Nanobody mutations against a DUF2513 domain-containing protein

The surface that this nanobody (VHH) covered on its target, a DUF2513 domain-containing protein, was part helix and part loop, with charged side chains lying among nonpolar ones. Nothing was measured in the lab: the structures were predicted, and each effect was judged from the computed interface.

Target sequence: MVFQPNEDYNKMVMLYIRDNLTYRSSGKPIIIKPRHIWSCNKNCDYLLICLTVEYLCIKGLLIRQRNDVSPKATNIIGISEIGFEYIDLIENSSIWDKVKTGFSVDKFLSFINTGLSIAEIITKLSL

Starting nanobody: EVQLVESGGGVVQPGGSLRLSCVASRINIRYSVMAWYRQTPGNQRDWLATINSNGKINYADSVKGRFTVSRDNAKNTVYLQMNSLRPEDTALYYCRDLNRDYWGQGTLVTVSS

The predicted pose of the binder on its target:
């Protein structure tokens, strides 16, 4: 199967990690794996979750422990600043309702790459 | 620049209570995992409590039942309510944004008769 980004999976993965990311007393992150995400979303395709996690790591929204591992072996240790900005956008219900048609992670990143703040991006996406 | 600023420290008698605050500026901690630590002279910083973005909380055994952590995302603030204070709770108290690995400057709590 050729992987194509699925925005519902992108959202589900990012929000799961935001809600479940935690740390040992030392401050070291407790690793999240694709199988952990799937265990709480068993109606979802496990391989698609693995590929979505890898996609979000490559795009710089998630932080992984190692870059040279297969999608099923990805160890997620954090969310990047850009990843948190993505979450802020998709969870603002008034703005999300206006922009969700045609929205993608790639479109979001294209706006970030122009140097706009999240507030400016929200304004621009609203009209 | 980015700052975490603790406040609410002071001198209190054993059995007393204090409420510490940690206010963030120039970053949004709404989605951060936040933690409280304390440090006595000559020792490493000890972990006390962690609160994640969805409100899940973990406490160190030494403070469980006496300390309560909470957050107010609208005020970009986390709190540490400290009850039944003991002399061994005397320390410099720090908040930490675990996602960004930022520390506050600390607020001093002294528990003495």

Residues were numbered sequentially along each chain, with no antibody scheme. The target's helices contributed R18, D19, E81, F84, I87, D88 and E91, and its loop contributed L21, T22, Y23, S25, S26 and G27. Each candidate carried one binder mutation and was compared with the parent sequence, meaning the best design up to that point.

Candidate 1 was N99→Y in CDR3, where the asparagine lay against the target's Y23 and F84 and hydrogen-bonded to Y23. Predicted affinity was far lower. The complex could not be modelled reliably, perhaps because another ring was too bulky to fit beside these aromatic residues.

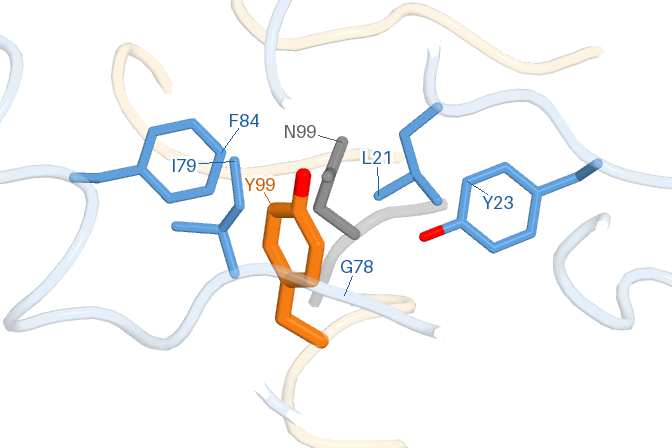
N99→Y near the target's Y23 and F84, with the old side chain gray, the new one orange and target residues blue. Each close-up shows one of several predicted models, with close polar atoms joined by dashes; only those that persist from model to model count as bonds in the text.

Candidate 2 made Y31→F in CDR1. The tyrosine rested on the target's R18, F84, I87 and D88 and formed a hydrogen bond with E91. Predicted affinity fell sharply, and no dependable binding geometry emerged. Phenylalanine lacks only the hydroxyl, suggesting that this charged patch needed a polar partner.

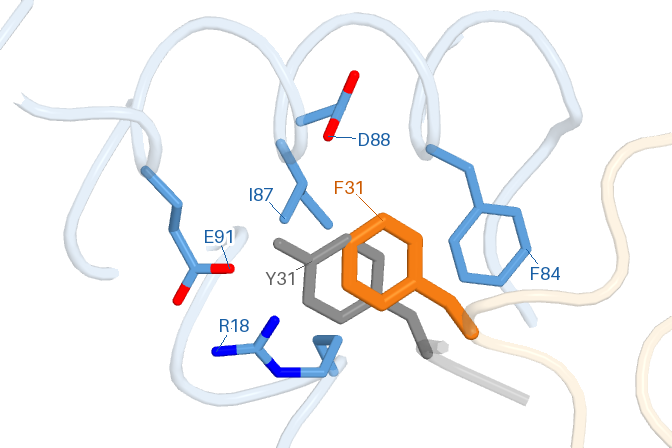
Y31→F with the target's R18, F84, I87, D88 and E91.

In candidate 3, R96→W replaced a CDR3 arginine that only grazed the target's S26 and G27. The result was much lower predicted affinity, with the binder's placement left uncertain. Such light contact did not explain so large a loss, though a rigid indole may have suited the space less well than a flexible, charged chain.

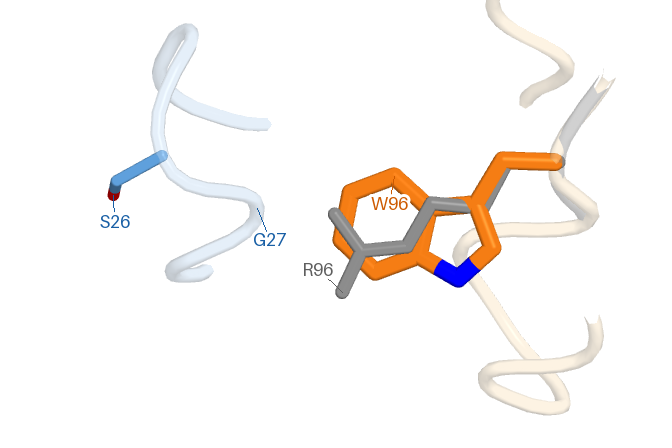
R96→W, overlaid on the parent's pose, beside the target's S26 and G27.

Candidate 4, Y31→L, changed the tyrosine that spanned the target's R18, F84, I87 and D88 and bonded to E91. Predicted affinity was far lower, and the model settled on no convincing complex. Leucine could offer nonpolar surface to the target's F84 but, like phenylalanine, no side-chain hydrogen bond to the surrounding charges.

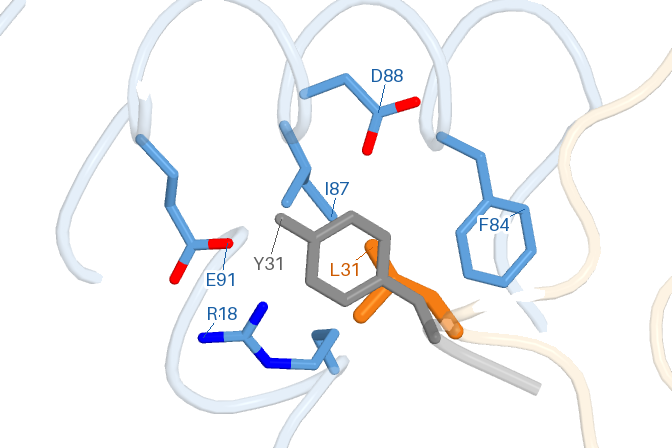
Y31→L among the target's R18, F84, I87, D88 and E91.

Candidate 5 carried R96→I, at the arginine skimming the target's S26 and G27. A steep drop in predicted affinity followed, without a trustworthy structure. Since a smaller hydrophobic residue fared as poorly as a large one, arginine's charge or hydrogen bonding may have mattered more than its sparse contacts implied.

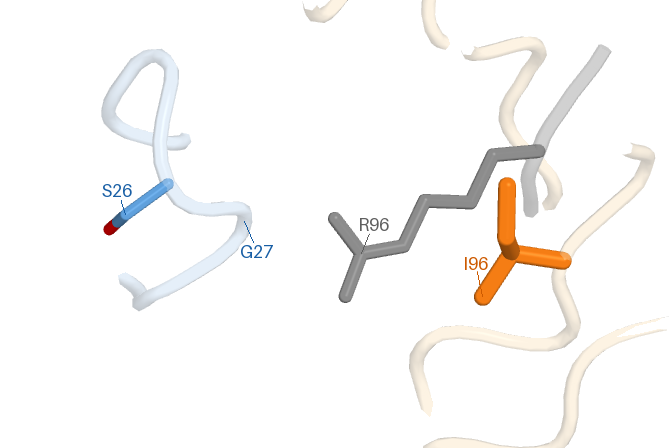
R96→I next to the target's S26 and G27.

Candidate 6 was N99→D, exchanging the amide that bonded to the target's Y23 and touched F84 for a carboxylate. Predicted affinity was much lower, and the docking was unreliable. The shape hardly changed, so the likely cost was placing a negative charge against aromatic rings, partly shielded from water.

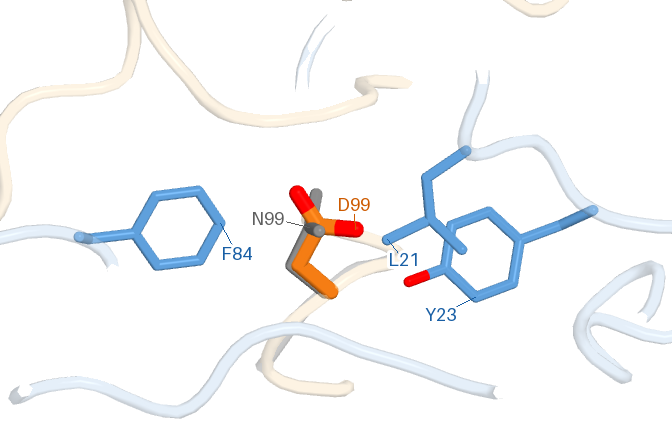
N99→D, overlaid on the parent's pose, with the target's L21, Y23 and F84.

Candidate 7 introduced N52→Y in CDR2, where the asparagine just brushed the target's L21. Predicted affinity was higher, and this became the parent sequence. The tyrosine lay against the target's T22 and hydrogen-bonded to the backbone of Y23, so its extra reach probably secured a loop that asparagine had hardly engaged. That apparently outweighed losses elsewhere: the binder's S53 gave up a hydrogen bond to the target's R18 backbone, and its N99 stopped packing against the target's Y23.

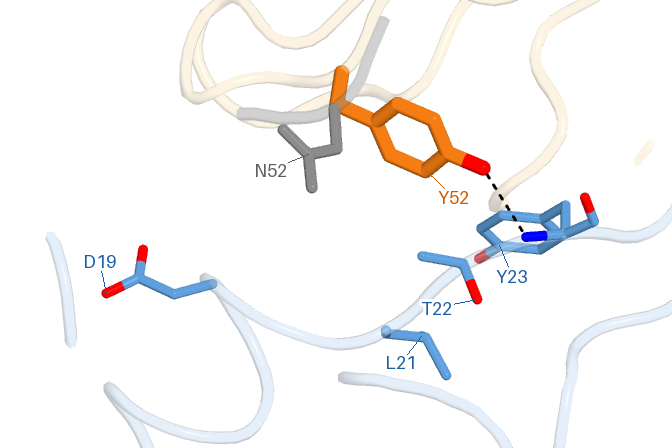
N52→Y beside the target's D19, L21, T22 and Y23.

Candidate 8 was Y31→R. In the new parent sequence, this tyrosine contacted the target's F84 and D88, and its hydrogen bond went to D88. Predicted affinity dropped a long way, leaving no credible model of the complex. Arginine might have been expected to suit the nearby acids, but it may have been too long, or repelled by the target's own R18.

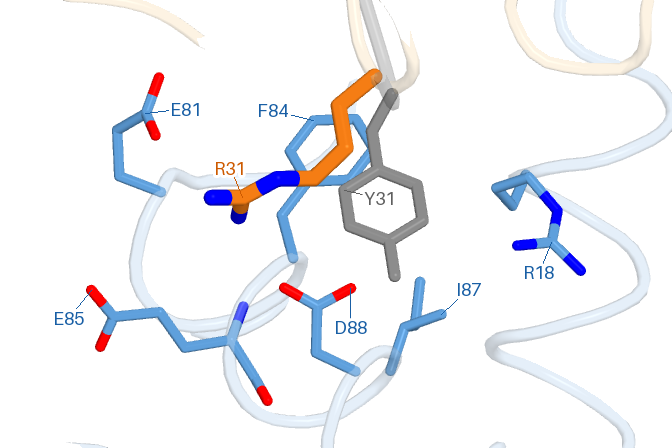
Y31→R with the target's R18, E81, F84, E85, I87 and D88.

In candidate 9, Y52→D removed the ring that lay on the target's T22 and the hydroxyl that reached the Y23 backbone. Predicted affinity was far lower, and the binding position was unresolved. Aspartate was presumably too short to do either job. It also added a charge, which may be why it was tolerated less well than the original asparagine.

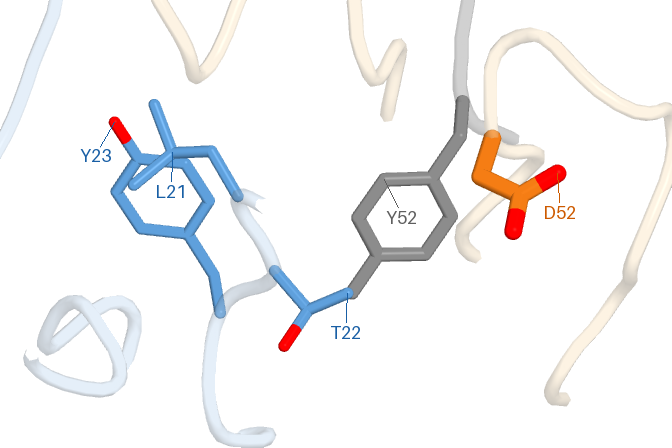
Y52→D near the target's L21, T22 and Y23.

Candidate 10 made V33→I at a CDR1 valine nestled against the target's Y23. This gave much lower predicted affinity and no well-defined complex. Isoleucine is larger by just a methylene, so the fit against that ring may already have been tight.

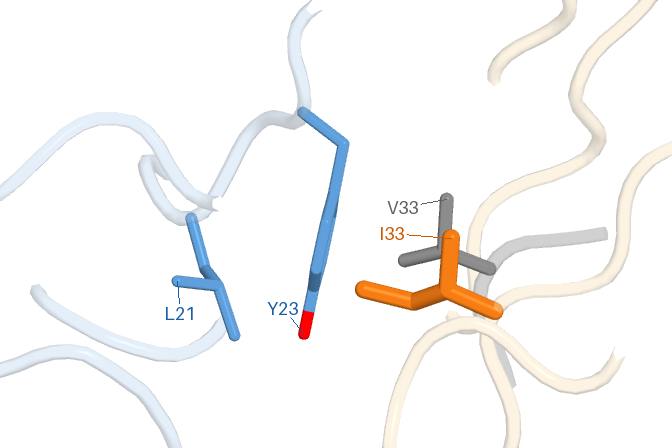
V33→I beside the target's L21 and Y23.

Candidate 11, Y31→N, replaced the tyrosine touching the target's F84 and bonding to D88. Predicted affinity rose, and the mutation joined Y52 in the parent sequence. The asparagine hydrogen-bonded to both R18 and D88 of the target while staying against F84. An amide can donate and accept hydrogen bonds, which probably suited a site between a base and an acid. Tyrosine and asparagine, the residues that worked here, were both polar but uncharged.

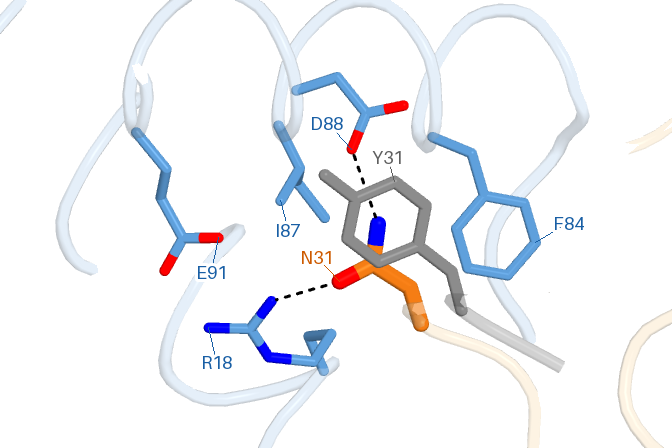
Y31→N among the target's R18, F84, I87, D88 and E91.

Candidate 12 was L98→M in CDR3, where the leucine leaned on the target's Y23. Predicted affinity was essentially unchanged, so leucine stayed. Methionine kept that contact and reached the target's G27, but the binder's Y52 lost its hydrogen bond to the target's Y23 backbone. The gain and loss may have cancelled, with either nonpolar chain able to cover the ring.

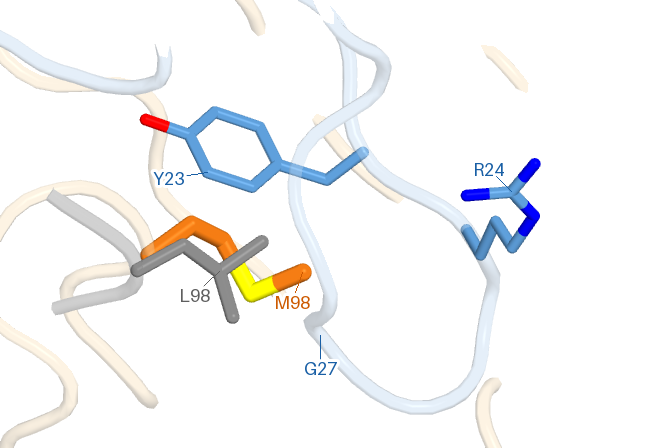
L98→M with the target's Y23, R24 and G27.

Candidate 13 carried S53→Q in CDR2, at a serine by then only marginally in contact with the target's R18. Predicted affinity stayed about level, and the mutation was not kept. Glutamine lay along the target's R18 and hydrogen-bonded to its backbone. The cost of ordering a longer, flexible side chain may have offset those additions.

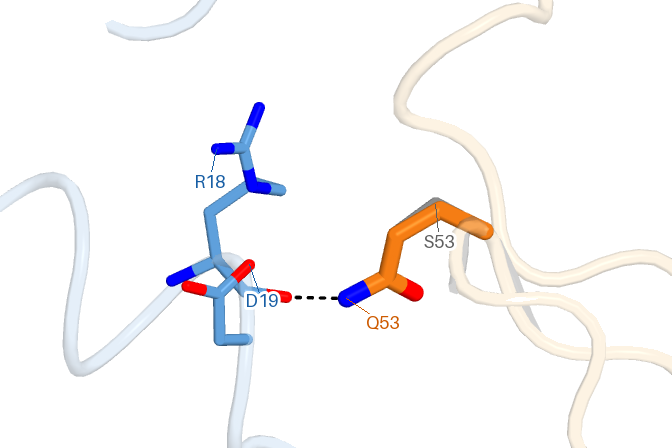
S53→Q next to the target's R18 and D19.

In candidate 14, N99→P replaced the asparagine that bonded to the target's Y23 and rested on F84. Predicted affinity was higher, and P99 entered the parent sequence alongside N31 and Y52. Proline packed against both target rings, although the hydrogen bond was gone and the binder's R100 no longer packed on the target's E81. A compact, uncharged residue seemed to fit where tyrosine and aspartate had not, and proline may also have stiffened CDR3.

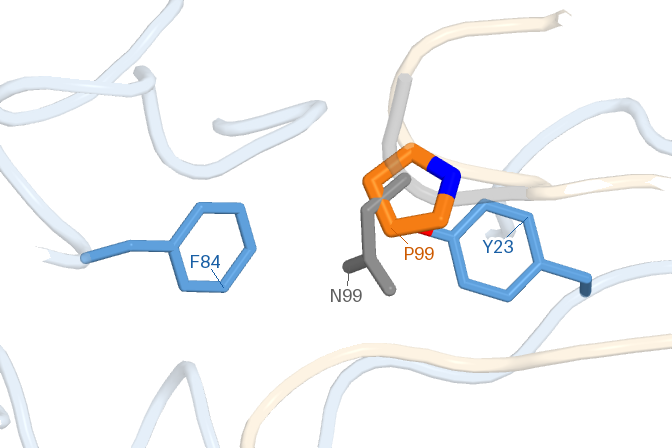
N99→P with the target's Y23 and F84.

Candidate 15 was N31→L, at the asparagine that linked the target's R18 and D88 and touched F84. Predicted affinity fell a great deal. Leucine still sat against the target's F84 and D88 but formed neither hydrogen bond. The two side chains are similar in size, so this pointed to the amide's polarity, more than smallness alone, as the source of its benefit.

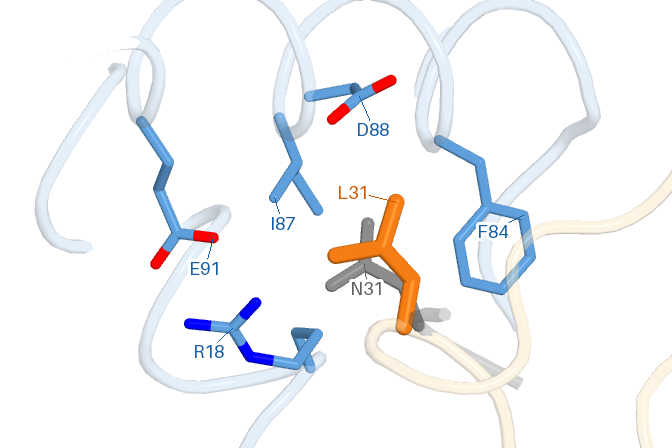
N31→L among the target's R18, F84, I87, D88 and E91.

Candidate 16 made L98→K at the leucine covering the target's Y23. Predicted affinity was far lower, and no reliable arrangement of the chains was found. Methionine, also long and flexible, had been tolerated, so the positive charge was the likelier problem at this nonpolar contact.

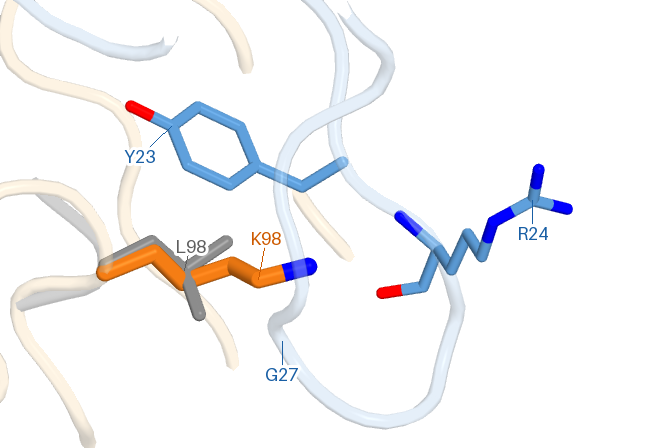
L98→K, overlaid on the parent's pose, near the target's Y23, R24 and G27.

Candidate 17, N28→M, changed a CDR1 asparagine in only glancing contact with the target's D88. Predicted affinity was lower. Methionine made similarly faint contact, and the binder's R100 regained its packing on the target's E81, so the contacts did not account for the decline.

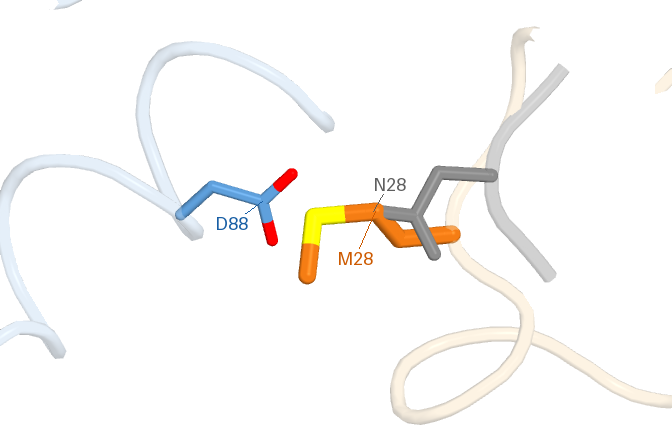
N28→M beside the target's D88.

Candidate 18 was Y52→F, at the tyrosine lying on the target's T22 and bonding to the Y23 backbone. Predicted affinity was much lower. Phenylalanine packed on the target's L21 and T22 but could not make the hydrogen bond. Elsewhere, the binder's S53 bonded to the target's R18 backbone, L98 reached the target's G27, and R100 packed on the target's E81. None of this compensated, suggesting that the hydroxyl was important and a ring alone insufficient.

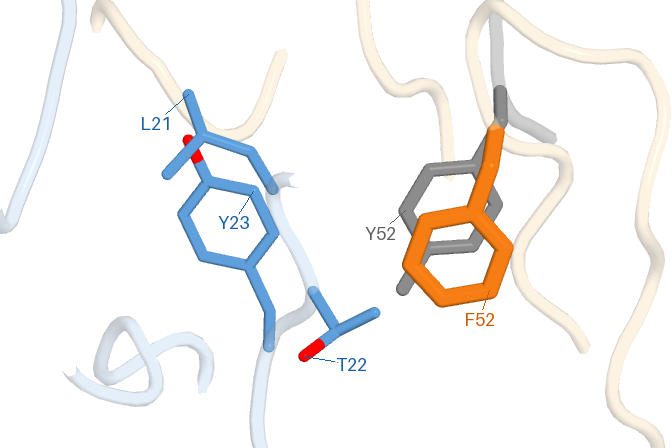
Y52→F with the target's L21, T22 and Y23.

The best design overall was candidate 14, which combined N52→Y, Y31→N and N99→P. Its predicted affinity was far higher than that of the starting nanobody, and its interface was modelled with confidence.

Final nanobody: EVQLVESGGGVVQPGGSLRLSCVASRINIRNSVMAWYRQTPGNQRDWLATIYSNGKINYADSVKGRFTVSRDNAKNTVYLQMNSLRPEDTALYYCRDLPRDYWGQGTLVTVSS

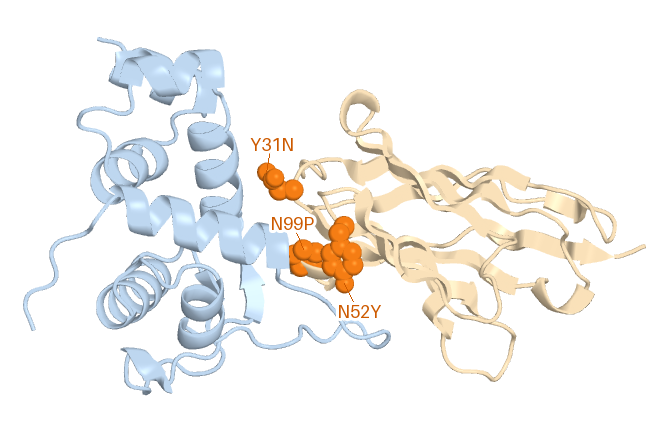
The final complex, with the target pale blue, the binder pale orange and the side chains that differ from the start as orange spheres.

The predictions favored a binder that covered the target's Y23 and F84 with closely fitting nonpolar side chains: valine at binder position 33, leucine or methionine at 98, and proline at 99. Around these they favored neutral hydrogen-bonding groups, with asparagine at 31 bridging the target's R18 and D88, and tyrosine at 52 reaching the backbone of the target's loop. Arginine was preferred at 96, where it ended up bonded to the target's S26 backbone. Other binder positions supported the final model but were never varied: R30 formed salt bridges with the target's D88 and E91, R100 paired with the target's E81 and lay on F84, and framework residues Y37 and W47 held the target's S25.

In the binder, the predictions argued against extra bulk at 33 or 99, the charged replacements tried at 31, 52, 98 and 99, and hydrophobic replacements at 28, 31, 52 and 96. Added contacts alone did not ensure higher predicted affinity; the favored side chains matched both the space and the polarity of the target surface they faced.